Interviewer: What is the target, and what does the design start from?

Designer: The target is a bacterial plasmid stabilization protein, possibly just one domain of it. The binder is an 81-residue minibinder.

Interviewer: So the target sequence is: MNIEFTKRFRKEFHQLANIGNLAVLVNNAIENILTAKTVSEIKNLKKMTGYKDYYRIRVGSYRIGVKIVNSTVIFSVFDHRKDIYKRFP

And the starting design is: QNEFDEDGRYRPAPGSKVGKIQAKFRAELRKLKKKGGKELRADLLQIQLSQLKQIDEDSISDAEANAIIIALIRIALKELQ

A model of the two together, with the target as the first chain:
């Protein structure tokens, strides 16, 4: 599947990427999506209840907020699991 | 702008900002592989992160930024196989 990154995600990734093994976990998630042919092949993915096309991906104690449309996964936010739902979607 | 190859992989134009970042990253990887070491995976990921942090997000398009991130990840993962 295809990937796009919002400016918000890129900024948050740069701020958080030094935390523990987080950069590795994000890189593995990106590779999984690049090789996946369908949404069901994406690991650690959960649908955001009450929202169409919005999901979250678990990476350690953090979450990637994504929108999935037309075989494209749009990385929109990157935040701690306790904070991700406050501003995403 | 930049082109995709026959496998759908992003191939930036020579001399472009993205192409220069990729070339610098490949050069750093060659130096690291020549030295060797038991922490090669961690060292490669630190170089990748350092290159990503040097990107001025305001000086490149969103398409270029996305292409750089994906390209550096694919290069690093190939070297870690």
């Amino acid at each position: 599947m295809n990937i796009e990154f919002t400016k918000r995600f890129r900024k948050e990734f740069h701020q958080l990427a030094n935390i523990g093994n987080l950069a590795v976990l994000v890189n593995n998630a990106i590779e999984n999506i690049l090789t996946a042919k369908t949404v069901s092949e994406i690991k650690n993915l959960k649908k955001m209840t009450g929202y169409k096309d919005y999901y979250r991906i678990r990476v350690g104690s953090y979450r990637i907020g994504v929108k999935i449309v037309n075989s494209t996964v749009i990385f929109s936010v990157f935040d701690h699991r306790k904070d991700i739902y406050k501003r995403f979607p | 702008q930049n082109e995709f190859d026959e496998d759908g992989r992003y191939r930036p134009a020579p001399g472009s900002k993205v192409g220069k970042i990729q070339a610098k990253f490949r050069a750093e990887l060659r130096k690291l592989k020549k030295k060797g070491g038991k922490e090669l995976r961690a060292d490669l990921l630190q170089i990748q992160l350092s290159q990503l942090k040097q990107i001025d997000e305001d000086s490149i398009s969103d398409a270029e930024a996305n292409a750089i991130i994906i390209a550096l990840i694919r290069i690093a993962l190939k070297e870690l196989q």

What is the site like?

Designer: It includes a target strand, Ile3 to Phe5, and helical residues from Lys7 to Ala17 and from Ala23 to Thr35, with a loop between them. Hydrophobic side chains mix with charged and polar ones. Every structure and outcome here is computed, with a prediction rather than an experiment deciding each verdict.

Each step makes swaps in the binder and is compared with the working design, the best so far. The starting design has no dependable placement on the target.

Interviewer: What does K53L+N66F do?

Designer: Predicted binding is reduced. Both swaps make the binder more hydrophobic, at position 53 in its second helix and 66 in its third. Neither version docks reliably, so contacts cannot explain the drop.

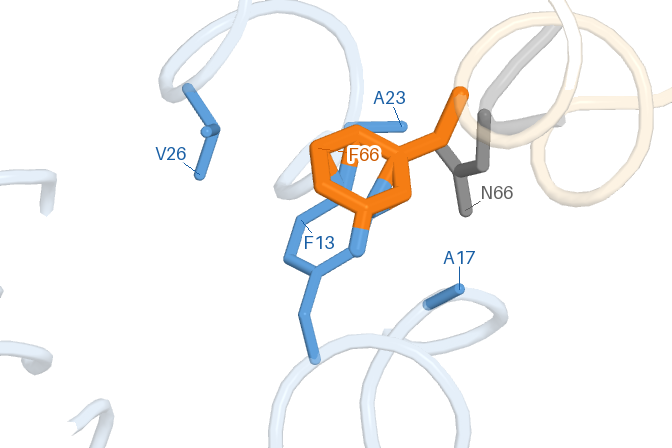
N66F near target Phe13, Ala17, Ala23 and Val26, with the old binder overlaid on the new pose, the old side chain gray, the new one orange and target residues blue. These views use one predicted model apiece and draw its polar contacts as dashes; the text goes by what most predictions agree on, which may be fewer bonds.

Interviewer: And R11L+N66D?

Designer: That is a poorer predicted binder. It removes a positive charge from a binder loop and adds a negative one to the third helix. The placement remains uncertain, leaving no interface to interpret.

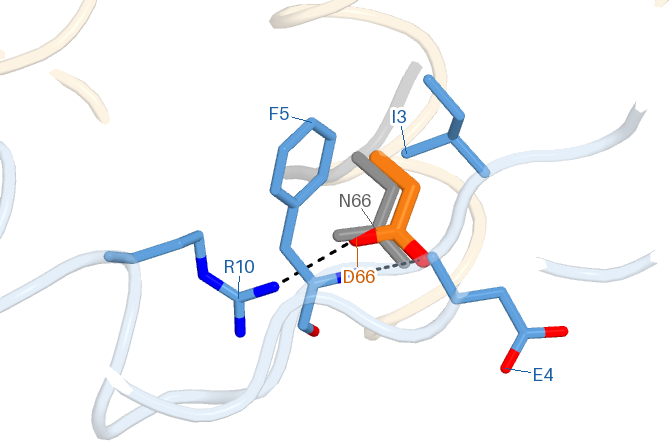
N66D with target Ile3, Glu4, Phe5 and Arg10.

Interviewer: How does K53M+I69G fare?

Designer: Predicted affinity falls, again without a trustworthy pose. Glycine tends to destabilize helices and could unsettle the third, but that is only an inference. The starting sequence remains the working design.

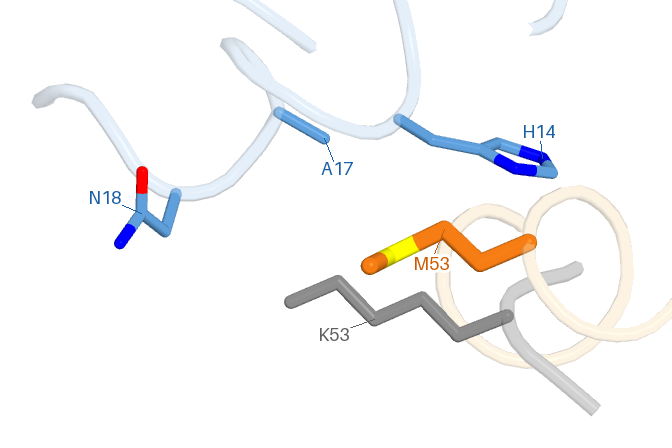
K53M with target His14, Ala17 and Asn18.

Interviewer: What about I73A+L77N?

Designer: Predicted binding is greatly improved, and a well-defined complex appears. In the binder's third helix, Ala73 rests against target Asn27 and Ile30, while Asn77 touches Asn27 and hydrogen-bonds to its backbone. A smaller residue at 73 may let the helix settle closer, though neither swap is tested alone. Both enter the working design.

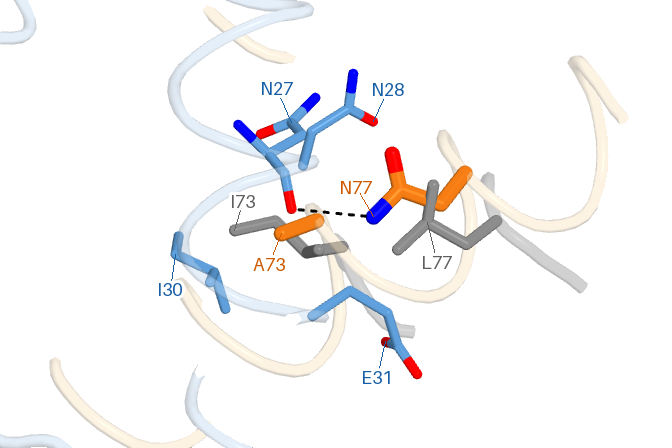
L77N and I73A with target Asn27, Asn28, Ile30 and Glu31.

Interviewer: What happens with I69S+A73P?

Designer: Predicted affinity falls sharply, and the binder has no clear position. Its Ile69 had lain against target Phe5 and Arg10, and Ala73 against Asn27 and Ile30. Serine gives up hydrophobic surface, and proline interrupts a helix's backbone hydrogen bonds, so either could be responsible.

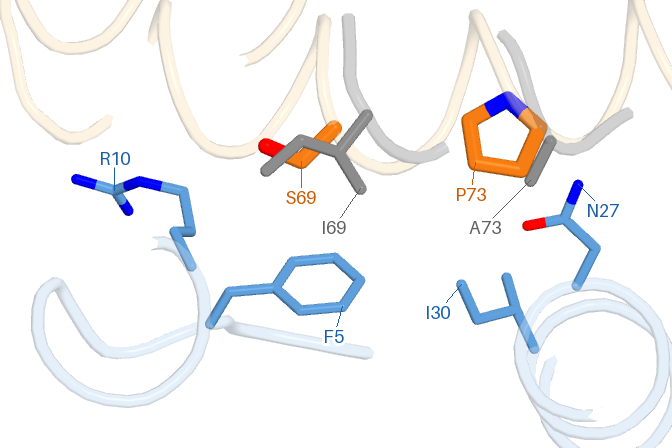
I69S and A73P with target Phe5, Arg10, Asn27 and Ile30.

Interviewer: And L45F+K53F?

Designer: The pair is predicted to be very damaging. In the binder's second helix, Leu45 had met target Val24, and Lys53 had leaned on His14. With phenylalanine at both positions, the docking becomes unreliable. The rigid rings may fit badly where more flexible side chains sat.

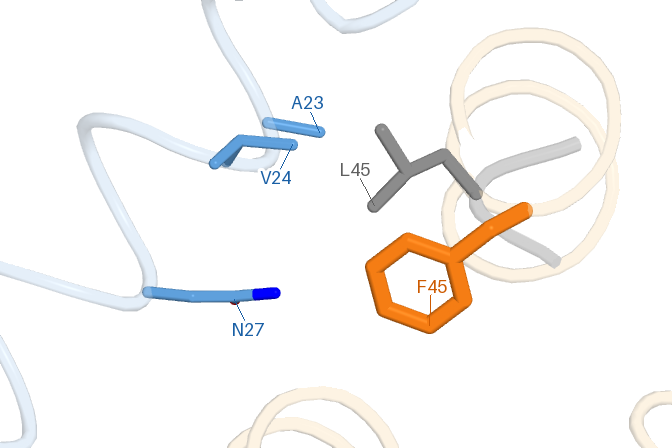
L45F with target Ala23, Val24 and Asn27.

Interviewer: What comes of L32V+A65Y?

Designer: This is a better predicted binder. Ala65, in the third helix, had touched target Arg10. Tyrosine keeps that contact and reaches far enough to hydrogen-bond to His14. Binder Leu49 also takes over from Leu52 against target Phe13, and Asn66 leaves target Glu4.

Position 32, in the first helix, has no lasting target contact either way, so tyrosine is the likelier contributor, although it is not isolated. Both swaps carry forward.

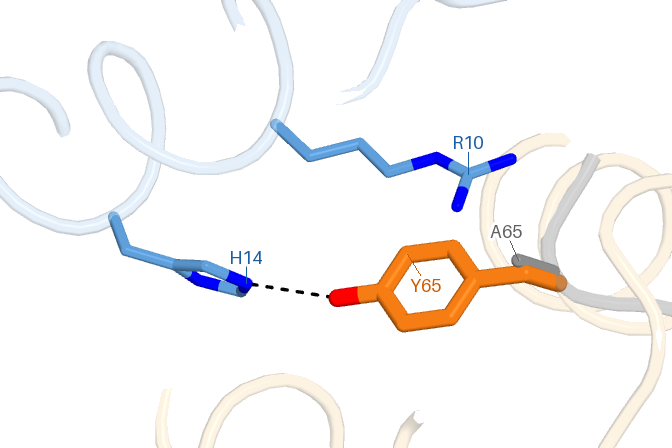
A65Y with target Arg10 and His14.

Interviewer: What about K53N+N66L?

Designer: Predicted binding is greatly reduced, with no dependable pose left. Binder Lys53 had rested on target His14, while Asn66 had touched Phe5 and hydrogen-bonded to its backbone. Leucine's side chain cannot make that bond, and asparagine at 53 has less reach than lysine. Either loss might matter.

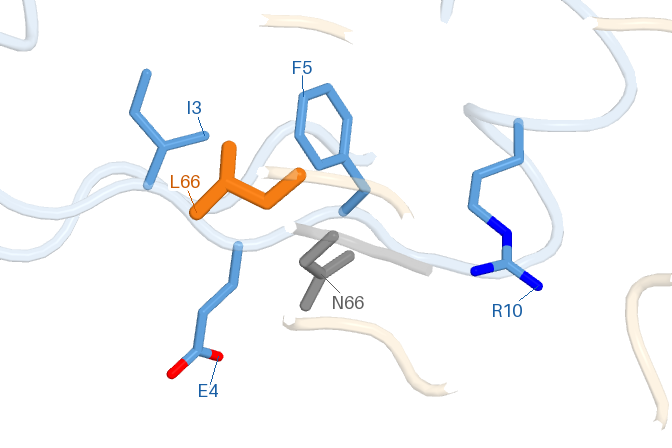
N66L with target Ile3, Glu4, Phe5 and Arg10.

Interviewer: How does E57L+N77W turn out?

Designer: Predicted affinity rises, and both swaps join the working design. Glu57, in a binder loop, had only grazed target His14. Leucine nestles against Arg10, Lys11 and His14, plausibly using the hydrocarbon stems of arginine and lysine as a hydrophobic surface. At 77, tryptophan trades the hydrogen bond to target Asn27 for packing against Asn28 and Glu31.

Other binder residues shift too. Leu52 and Ile55 replace Lys53 against target His14, Leu52 regains Phe13 from Leu49, and Asn66 loses its bond to the Phe5 backbone. The gain cannot be assigned to one swap.

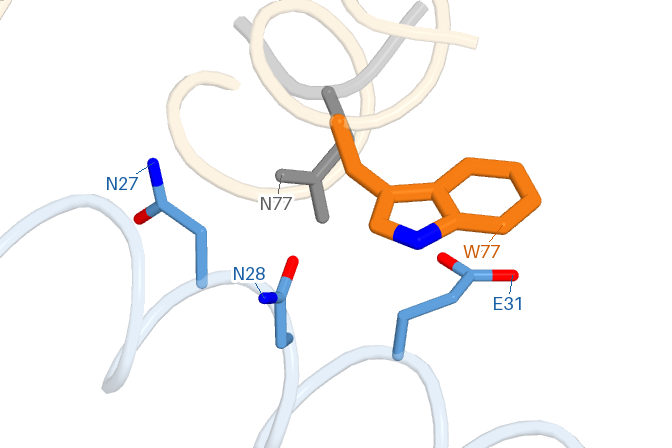
N77W with target Asn27, Asn28 and Glu31.

Interviewer: And R9Q+I69V?

Designer: Predicted binding is essentially unchanged, so the working design stays. Binder loop position 9 makes no persistent contact, and valine at 69 still meets target Phe5, suggesting that a slightly smaller hydrophobe can serve. Binder Leu45 loses target Ala23, Leu80 loses Val24, and Asn66 loses the hydrogen bond it now makes to the Ile3 backbone, all at little apparent net cost.

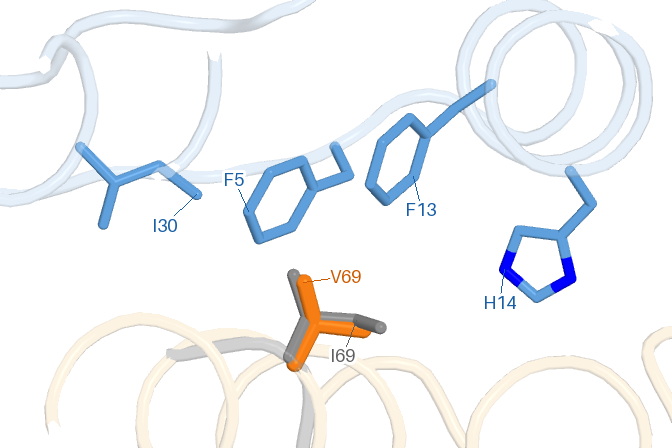
I69V with target Phe5, Phe13, His14 and Ile30.

Interviewer: What does R9Q+N66D give?

Designer: A much poorer predicted binder. R9Q was part of the tolerated pair just before, so suspicion falls on Asp66. It exchanges the bond to the target's Ile3 backbone for contact with Phe5 and a salt bridge to Arg10.

Binder Leu49 gains target Ala23 and Asp62 packs against Arg10, but Leu52 and Ile55 leave His14, and Leu57 leaves Arg10. The new charge pair may draw the binder away from a better arrangement.

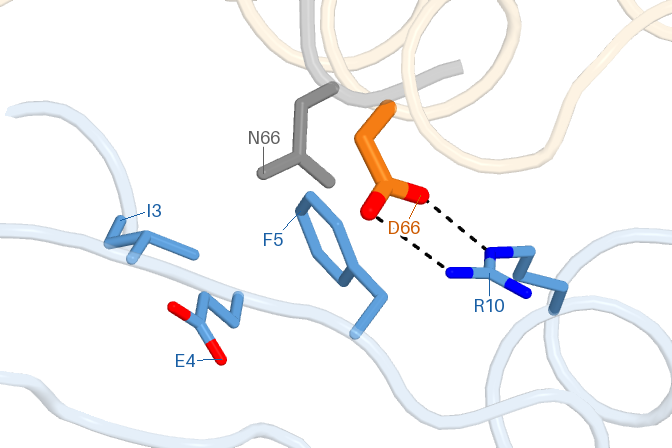
N66D with target Ile3, Glu4, Phe5 and Arg10.

Interviewer: What about I55P+R74I?

Designer: Predicted affinity falls steeply, and the placement becomes uncertain. Binder Ile55 had covered target His14 from a loop, which proline could reshape. Arg74, in the third helix, had formed a salt bridge with target Glu31 while lying against Leu34. Isoleucine has neither its charge nor its length.

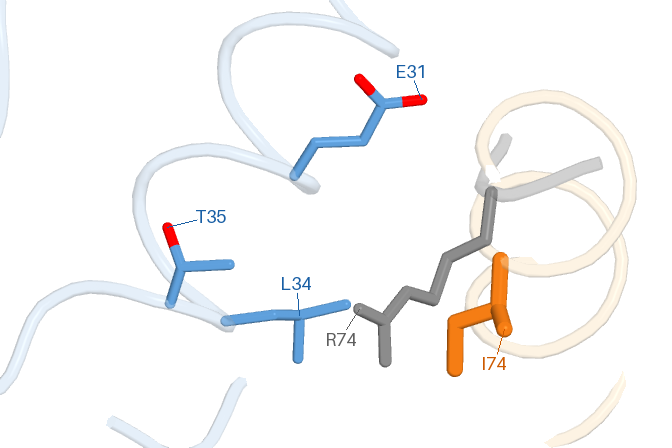
R74I with target Glu31, Leu34 and Thr35.

Interviewer: And L52Q+L57Y?

Designer: These swaps are predicted to be tolerated, with no clear gain, and are not kept. Gln52 only brushes target Phe13 and His14, where leucine had packed. Tyr57 gives up Arg10 and Lys11 but stays against His14 and adds a hydrogen bond to it.

Elsewhere, binder Ile55, Asn66 and Leu80 lose contacts, while Leu49 and Asp62 gain packing and Trp77 hydrogen-bonds to target Asn28. The gains and losses may roughly cancel.

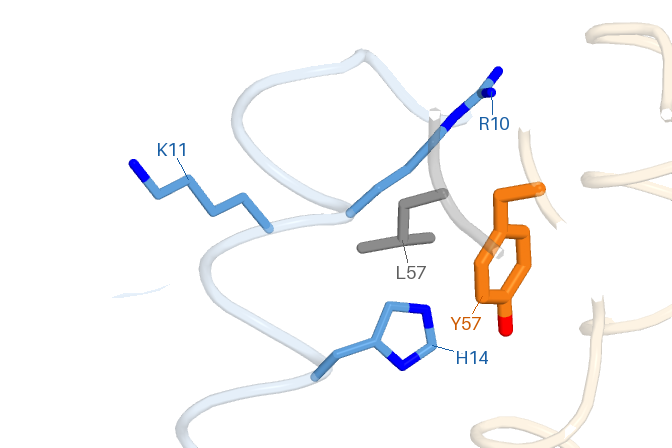
L57Y with target Arg10, Lys11 and His14.

Interviewer: How does D62E+N66L do?

Designer: Predicted binding is reduced. Asp62, in the binder's third helix, had formed salt bridges with target Lys7 and Arg10. Glutamate has the same charge but merely touches Lys7, which suggests that length matters. Leu66 lies along target Ile3, Glu4 and Phe5 without asparagine's hydrogen bond.

Binder Lys53 and Ile60 gain contacts, but Leu52 and Ile55 again leave target His14, and Leu57 leaves Lys11. The two swaps' effects cannot be separated.

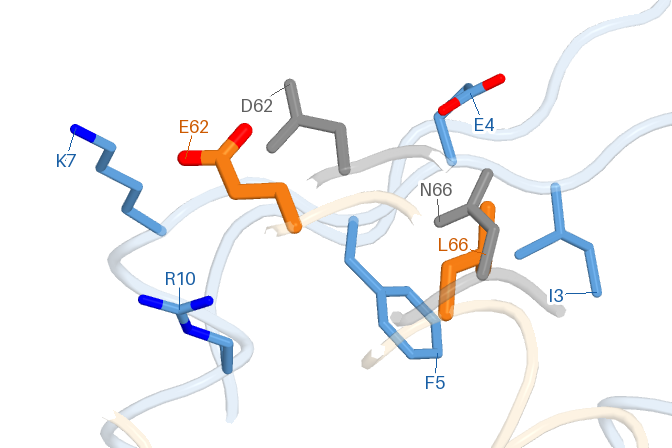
N66L and D62E with target Ile3, Glu4, Phe5, Lys7 and Arg10.

Interviewer: What follows from Q48N+L52G?

Designer: The pair is predicted to be severely damaging, and no reliable complex emerges. Binder Gln48 had hydrogen-bonded to target Asn27, and asparagine may be too short to do so. Glycine removes Leu52's packing against Phe13 and His14. Since a design with Gln52 held up despite little contact there, a loosened second helix or the change at 48 may matter more than that packing.

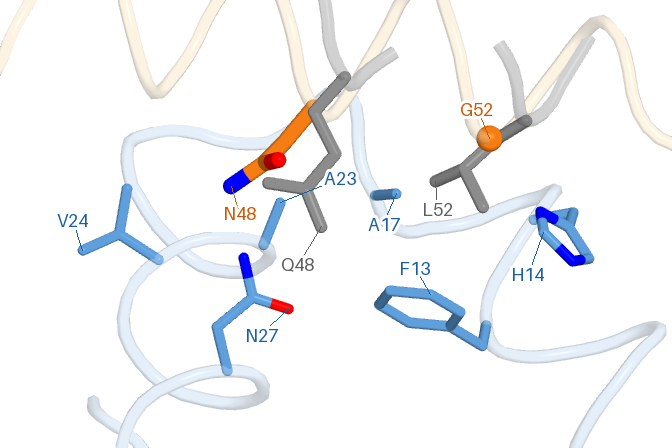
L52G and Q48N with target Phe13, His14, Ala17, Ala23, Val24 and Asn27.

Interviewer: And K33R+Y65A?

Designer: Predicted affinity falls. Binder position 33, in the first helix, has no stable target contact before or after. Tyr65 by now spans target Phe5, Arg10 and His14 and hydrogen-bonds to the histidine, whereas alanine keeps only Arg10.

Binder Asn66 and Ile69 pick up contacts, but Ile55 and Leu57 lose target His14, and Leu57 also loses Lys11. Together with the earlier gain, this suggests that tyrosine helps hold this patch together.

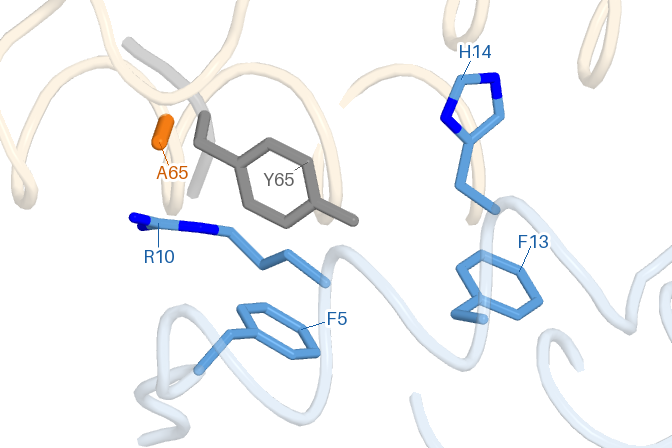
Y65A with target Phe5, Arg10, Phe13 and His14.

Interviewer: What about L52F+L57I?

Designer: It is a far poorer predicted binder. Phe52 still meets target Phe13 and His14, but Ile57 makes none of leucine's steady contacts with Arg10, Lys11 and His14. Binder Ile55 and Tyr65 also lose packing against His14, and Asn66 loses its bond to the Ile3 backbone. Isoleucine's branching close to the backbone may suit this loop badly, or the ring at 52 may displace its neighbors.

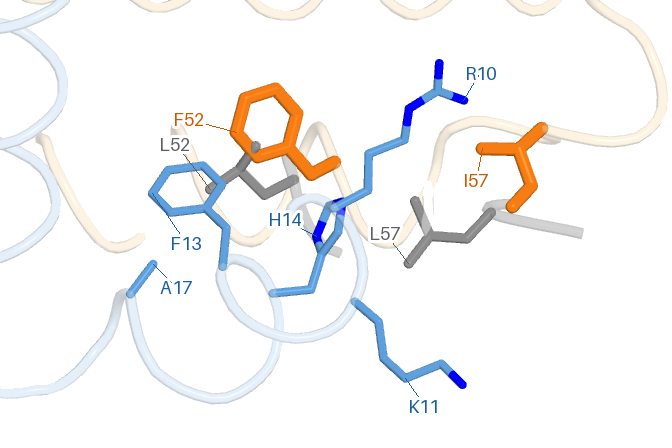
L52F and L57I with target Arg10, Lys11, Phe13, His14 and Ala17.

Interviewer: Which design comes out best overall?

Designer: The working design reached with E57L+N77W. Relative to the start, it carries L32V+E57L+A65Y+I73A+L77W. Its predicted binding is greatly improved, and its interface is modelled with confidence.

Its sequence is: QNEFDEDGRYRPAPGSKVGKIQAKFRAELRKVKKKGGKELRADLLQIQLSQLKQIDLDSISDAEYNAIIIALARIAWKELQ

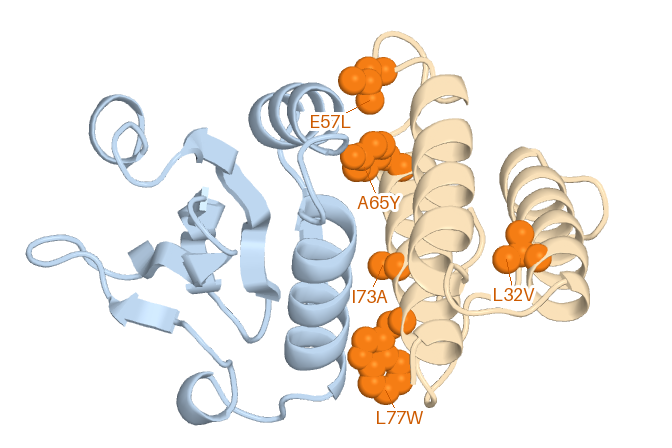
The whole final complex, with the target pale blue, the binder pale orange and side chains that differ from the start as orange spheres.

Interviewer: So what does this target want from a binder?

Designer: The predictions favor a binder that covers the target's Arg10 to His14 patch with hydrophobic and aromatic side chains: Leu52, Ile55, Leu57 and especially Tyr65, which also hydrogen-bonds to His14. Alongside it, they favor the short acid Asp62 facing target Lys7 and Arg10, neutral Asn66 at the strand's backbone, and aliphatic residues at 69 and 70 against Phe5.

Along the target's Ala23 to Thr35 stretch, the favored binder has small Ala73 against Asn27 and Ile30, Gln48 bonding to Asn27, Arg74 pairing with Glu31, and broad Trp77 over Asn28 and Glu31. Binder Leu45 and Leu80 cover target Val24, while Leu49 meets Ala17 and Asn18.

Because the swaps come in pairs, the cautions are inferences. The predictions argue against proline or glycine at the interface positions tried, replacing Asn66, and extra phenylalanines in the second helix. Even similar-looking swaps, such as D62E or L57I, appear in poorer predicted binders, so shape and reach seem to count alongside charge and hydrophobicity.